The target is flavin reductase from Micromonospora, possibly a single domain of it.

Target sequence: MPATRWRTRGGPPVAHTATGPSWRCDACGQDWPCPALRAIPTDAARRATLIPEFSRITRRAIRDLRGRPGGPDPVAVVRRFLWFLPLTDEEARAIALRLR

Starting antibody Fv, numbered sequentially along each chain: VH: EVQLVQSGAEVKKPGASVKVSCKASGYTFTADYTHWVRQAPGQGLEWIGGISLLIDFTKYRRKFQGRVTMTADTSTSTVYMELSSLRSEDTAVYYCTRVMVTVIGRAIDYWGQGTLVTVSS VL: DVQVTQSPSSLSASVGDRVTITCRSSQSLIEEKGANVLSWYLHKPGKAPQLLIYGASTRASGVPDRFSGSGSGTDFTLTISSLQPEDFATYYCLQQRSYPRTFGQGTKVEIK

Every structure and outcome here is a computed prediction, not a laboratory measurement.

## Candidate 1

When introduced into the starting design, our first reference, VH p.Asp32Leu has no appreciable effect on predicted binding. The CDR-H1 aspartate only grazes target Ala44, and leucine finds no lasting partner, so little is at stake. The reference stays.

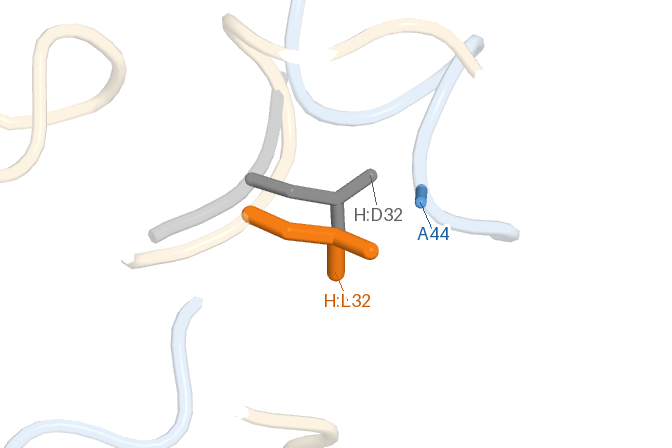
VH p.Asp32Leu near target Ala44, with the old side chain gray, the new one orange and target residues blue. Each close-up shows one of several predicted models, with close polar atoms joined by dashes; the discussion ignores those that don't recur across predictions.

## Candidate 2

If VL p.Arg101Lys is made, binding is predicted to be far better. The CDR-L3 arginine forms a salt bridge with target Glu91, whereas lysine merely brushes target Thr88, against which VL Tyr99 now packs. Losing a salt bridge need not hurt: perhaps the bulky arginine keeps its neighbors from settling. This becomes the reference.

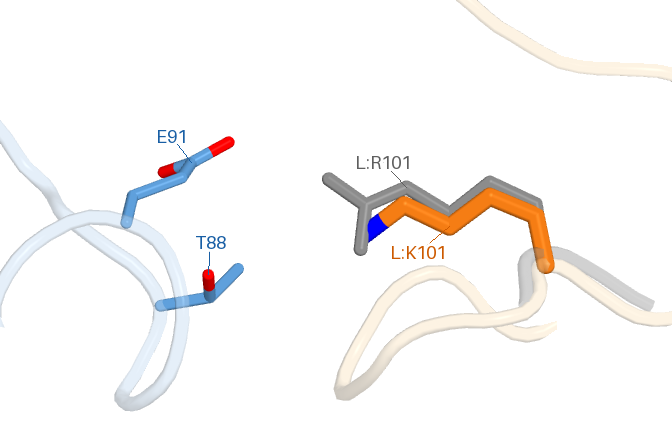
VL p.Arg101Lys with target Thr88 and Glu91.

## Candidate 3

Here VH p.Asp56Ser, p.Val101Tyr and p.Arg106Met are examined together. Predicted binding is greatly diminished. Serine keeps the backbone hydrogen bond to target Arg98, but tyrosine trades the one to target Arg47 for packing. Methionine rests on target Pro86, losing arginine's hydrogen bond to that backbone and its salt bridge to target Glu91. VL Arg97 also loses target Asp89. These polar losses probably add up, and the reference stays.

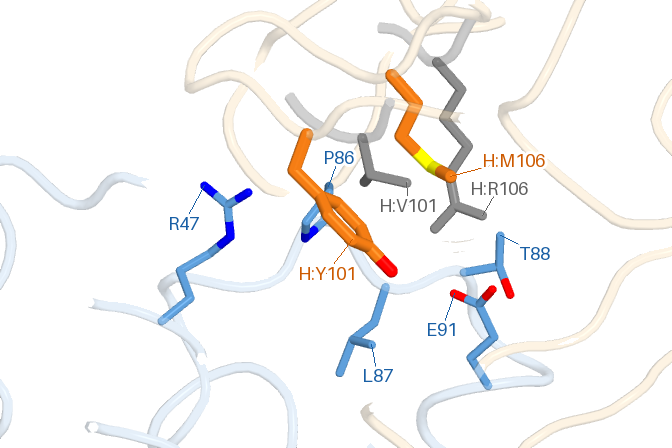
VH p.Val101Tyr and p.Arg106Met with target Arg47, Pro86 and Glu91.

## Candidate 4

When introduced alone, VH p.Val101Met impairs predicted binding. Both CDR-H3 residues make a backbone hydrogen bond to target Arg47 and lie against target Pro86, and methionine also reaches target Leu85. The contacts do not explain the decline, though ordering a flexible side chain may carry a cost. Valine stays.

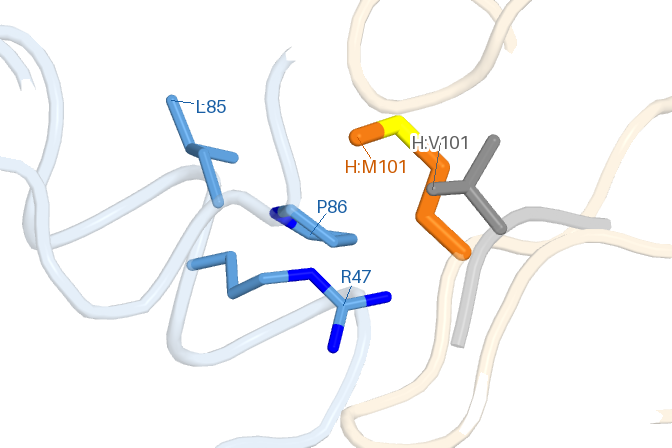
VH p.Val101Met with target Arg47, Leu85 and Pro86.

## Candidate 5

If VH p.Phe57Gln and VL p.Arg97Lys are made, binding is expected to be far poorer. In the reference, the CDR-H2 phenylalanine covers target Glu90, Glu91 and Ala94, while the CDR-L3 arginine pairs with target Asp89. The candidate cannot be placed reliably, so its contacts are unknown. Neither mutation can be blamed alone, and both are dropped.

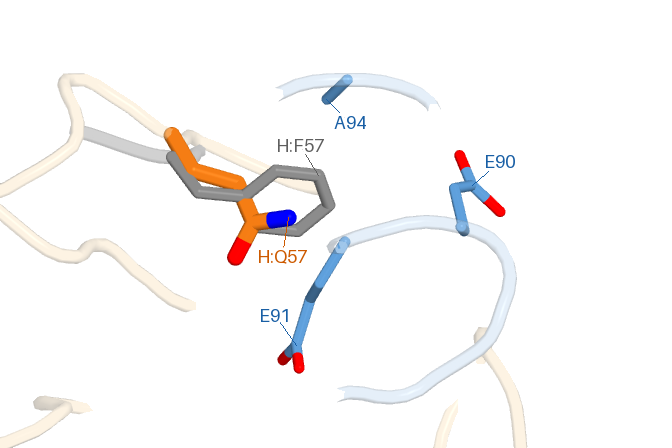
VH p.Phe57Gln laid onto the reference pose, with target Glu90, Glu91 and Ala94.

## Candidate 6

Here VH p.Leu54Gln is examined. Predicted binding is essentially unaffected. The CDR-H2 leucine touches target Ala48 and Ile51. Glutamine keeps only the latter, and VH Ile55 loses target Ile95. The position seems to tolerate a polar residue of similar size, but leucine stays.

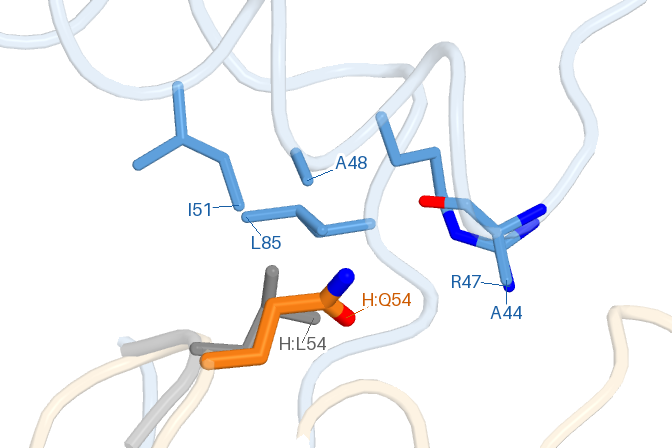
VH p.Leu54Gln with target Ala48 and Ile51.

## Candidate 7

When introduced together, VL p.Glu32Tyr and p.Lys101Gly improve predicted binding. The CDR-L1 tyrosine still packs against target Arg79, without glutamate's salt bridge. Glycine gives up a glancing contact with target Thr88, and VH Tyr33 loses its hydrogen bond to target Glu91. An aromatic ring can suit arginine's flat, charged end, and glycine may relieve crowding, but their contributions cannot be separated. This becomes the reference.

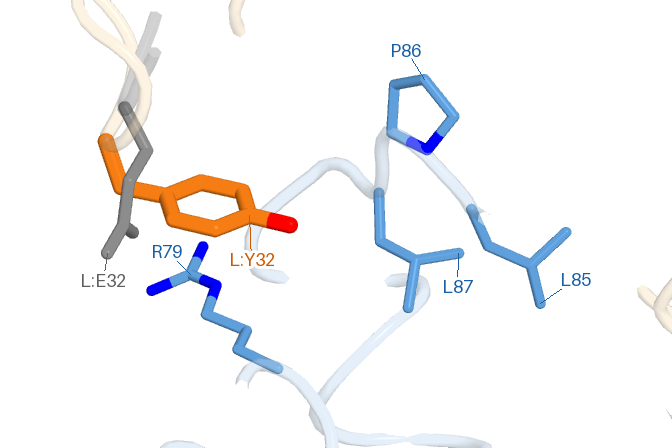
VL p.Glu32Tyr with target Arg79 and Leu85 to Leu87.

## Candidate 8

If VH p.Ala31Tyr and p.Leu54Trp are made, binding is predicted to be poorer. Alanine touches target Ala44, whereas tyrosine lies on target Ala48, Ile51 and Pro52. Tryptophan leaves target Ala48, keeps Ile51 and reaches Leu85, Ile95 and Arg98. Despite the added contacts, VH Ile55 and Asp56 lose their backbone hydrogen bonds to target Arg98, and VL Arg97 loses its salt bridge. The larger rings appear to shift the binder, and both are dropped.

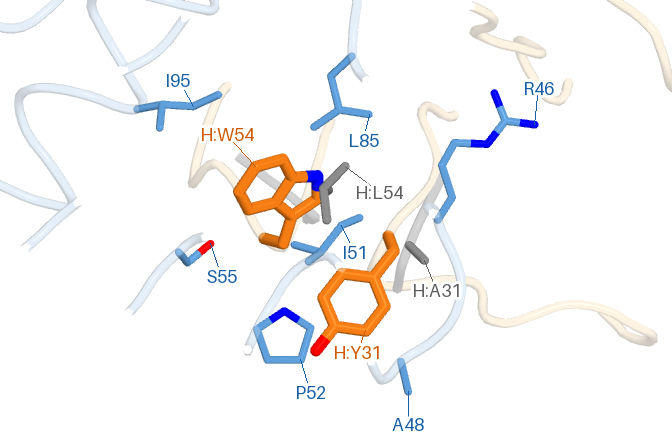
VH p.Ala31Tyr and p.Leu54Trp with target Ala48, Ile51, Pro52, Leu85 and Ile95, the reference laid onto the new pose.

## Candidate 9

Here VH p.Ile55Trp and p.Phe57Tyr are examined. Predicted binding is sharply diminished. The reference isoleucine nestles against target Leu85, Glu91 and Ile95, with the phenylalanine alongside on the same target helix. No trustworthy pose emerges for the candidate, so overfilling of this patch is only a guess. The reference stays.

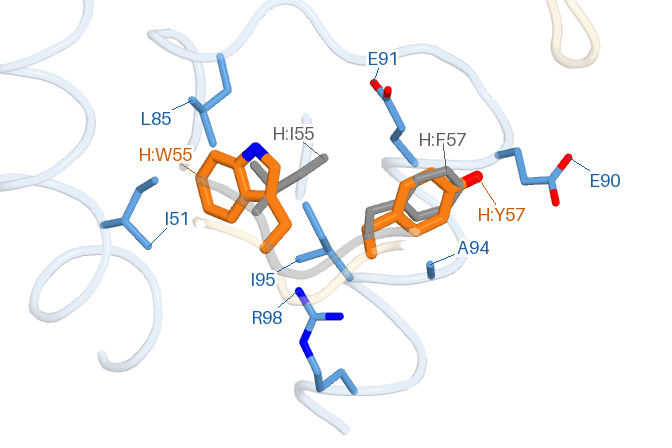
VH p.Ile55Trp and p.Phe57Tyr laid onto the reference pose, with target Leu85, Glu91, Ala94 and Ile95.

## Candidate 10

When introduced together, VH p.Asp32Glu, VH p.Ile55Met and VL p.Arg97Ser severely impair predicted binding. Again the pose is too uncertain to read. The aspartate has little contact to lose, but serine cannot form arginine's salt bridge with target Asp89, and methionine may fit target Leu85 and Ile95 less snugly than isoleucine. None is kept.

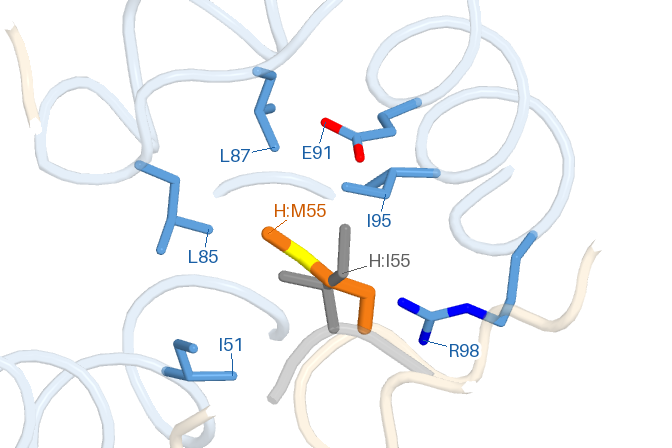
VH p.Ile55Met with target Leu85, Glu91, Ile95 and Arg98.

## Candidate 11

If VH p.Ala31Gly, p.Val101Leu and p.Gly105Thr are made, binding is expected to be better. VH Gly31 exchanges packing on target Ala44 for a backbone hydrogen bond to target Arg47. Leucine keeps valine's contacts and adds packing against that arginine, while threonine newly grazes target Pro86. VH Asp32 now forms a salt bridge with target Arg47, and VH Thr28 meets target Ala44 and Ala45. This closer fit around the arginine plausibly explains the gain, and all three mutations enter the reference.

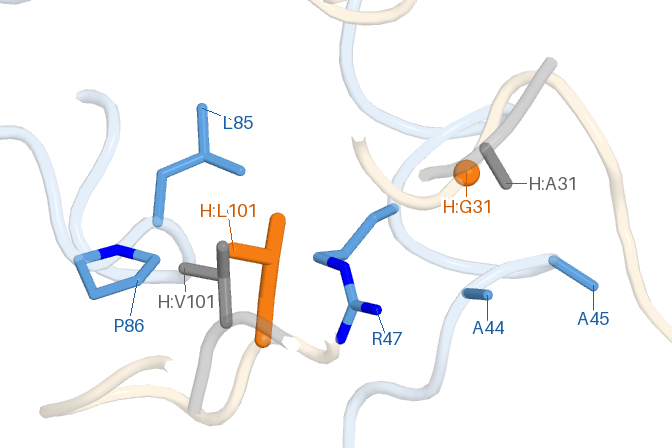
VH p.Ala31Gly and p.Val101Leu with target Ala44, Arg47 and Pro86.

## Candidate 12

Here VH p.Leu101Gln is examined. Predicted binding is diminished. Glutamine retains the backbone hydrogen bond and the contact with target Pro86, but stops packing against target Arg47. The new contacts of VH Thr28 and Asp32 vanish too. Taken with methionine's result, this suggests a preference for a branched hydrophobic side chain. Leucine stays.

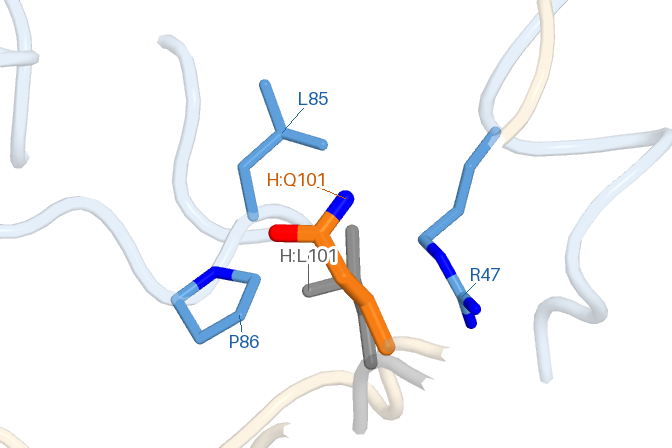
VH p.Leu101Gln with target Arg47, Leu85 and Pro86.

## Candidate 13

When introduced into the reference, VH p.Asp56Gln leaves predicted binding about the same. The CDR-H2 aspartate makes a backbone hydrogen bond to target Arg98, while glutamine both hydrogen-bonds to that residue and leans on it. Negative charge seems dispensable here. The reference stays.

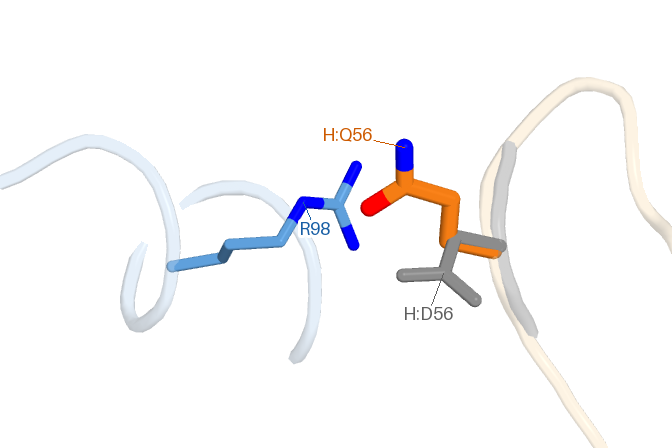
VH p.Asp56Gln with target Arg98.

## Candidate 14

If VH p.Leu54Tyr, VH p.Thr105Trp and VL p.Gln96Thr are made, binding is predicted to be far poorer. Leucine spans target Arg47, Ala48 and Ile51, but tyrosine holds only the last. Tryptophan finds no stable partner, and VL position 96 still skims target Thr88. VH Thr28 and Asp32 lose their contacts, suggesting that added bulk displaces CDR-H1. All three mutations are dropped.

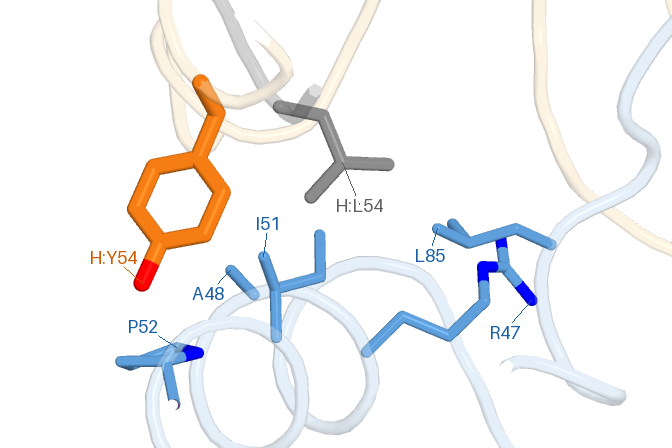
VH p.Leu54Tyr with target Arg47, Ala48 and Ile51.

## Candidate 15

Here VH p.Ile104Val and VL p.Glu31Asn are examined. Predicted binding is enhanced. Valine, like isoleucine, only brushes target Pro86, and neither residue at VL position 31 holds a steady contact. Neighboring VL Tyr32, however, gains packing and a backbone hydrogen bond at target Leu87. The benefit is probably indirect, through how the loops settle. Both mutations enter the reference.

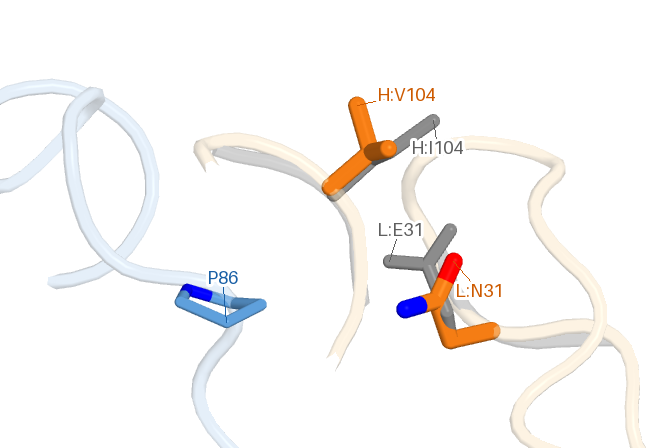
VH p.Ile104Val and VL p.Glu31Asn with target Pro86.

## Candidate 16

When introduced together, VH p.Lys59Arg and VL p.Gln96Tyr have little effect on predicted binding. Arginine preserves lysine's packing and salt bridge with target Glu90, and tyrosine, like glutamine, skims target Thr88. VH Tyr33 loses target Glu91 and VH Arg106 its hydrogen bond to target Pro86, so the contacts do not fully explain the tie. The reference stays.

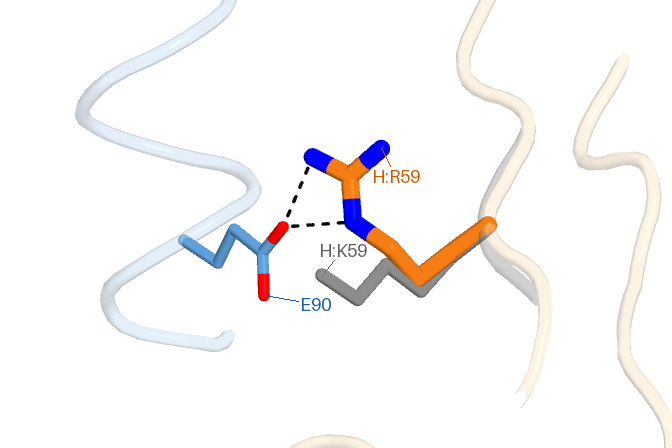
VH p.Lys59Arg with target Glu90.

## Candidate 17

If VH p.Leu101Trp, VH p.Arg106Leu and VL p.Lys33Tyr are made, binding is expected to be far poorer. Tryptophan lies on target Leu85 and Pro86 but abandons target Arg47, and VH Thr28 and Gly31 disengage. VH Leu106 loses arginine's bonds to target Pro86 and Glu91. Tyrosine adds packing on target Pro86 but forfeits lysine's hydrogen bond to the target Trp83 backbone. New packing apparently cannot offset these losses, and the reference stays.

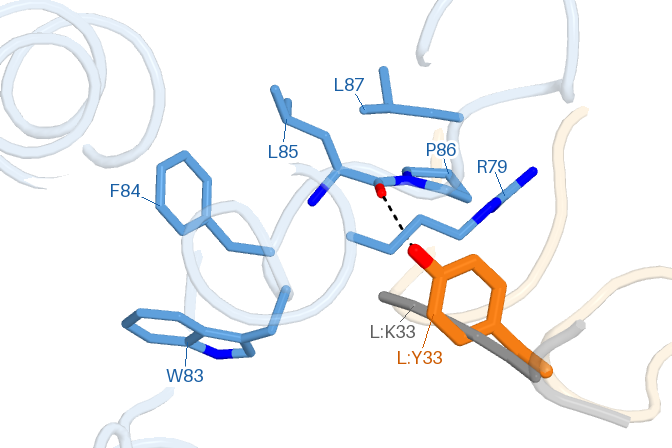
VL p.Lys33Tyr with target Trp83, Leu85 and Pro86.

## What the target asks of a binder

Candidate 15 is the best overall, with a confidently modelled interface and far better predicted binding than the start. It carries VH p.Ala31Gly, p.Val101Leu, p.Ile104Val and p.Gly105Thr, with VL p.Glu31Asn, p.Glu32Tyr and p.Arg101Gly.

Final sequence: VH: EVQLVQSGAEVKKPGASVKVSCKASGYTFTGDYTHWVRQAPGQGLEWIGGISLLIDFTKYRRKFQGRVTMTADTSTSTVYMELSSLRSEDTAVYYCTRVMLTVVTRAIDYWGQGTLVTVSS VL: DVQVTQSPSSLSASVGDRVTITCRSSQSLINYKGANVLSWYLHKPGKAPQLLIYGASTRASGVPDRFSGSGSGTDFTLTISSLQPEDFATYYCLQQRSYPGTFGQGTKVEIK

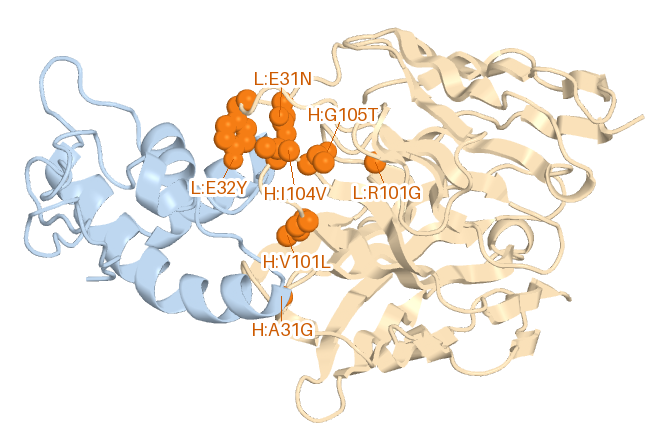
The final complex, target pale blue and binder pale orange, with side chains that differ from the start as orange spheres.

The predictions favor positive partners for the target's acidic Asp89, Glu90 and Glu91, supplied respectively by VL Arg97, VH Lys59 and VH Arg106. VH Tyr33 and VL Tyr99 add hydrogen bonds to target Glu91, and hydrophobic VH Ile55 and Phe57 cover the same helix. Around target Arg47, they favor branched, nonpolar VH Leu101 together with small VH Gly31 and acidic VH Asp32. Along the target's Trp83 to Leu87 loop, they favor side chains that hydrogen-bond to its backbone, as VL Tyr32 and Lys33 do.

VH positions 54 and 56 tolerate glutamine. The predictions disfavor arginine at VL position 101 and methionine or glutamine at VH position 101. They also caution against large rings at VH positions 54, 55 and 101, and against replacing VH Phe57, VH Arg106 or VL Arg97, although those warnings rest only on combined mutations.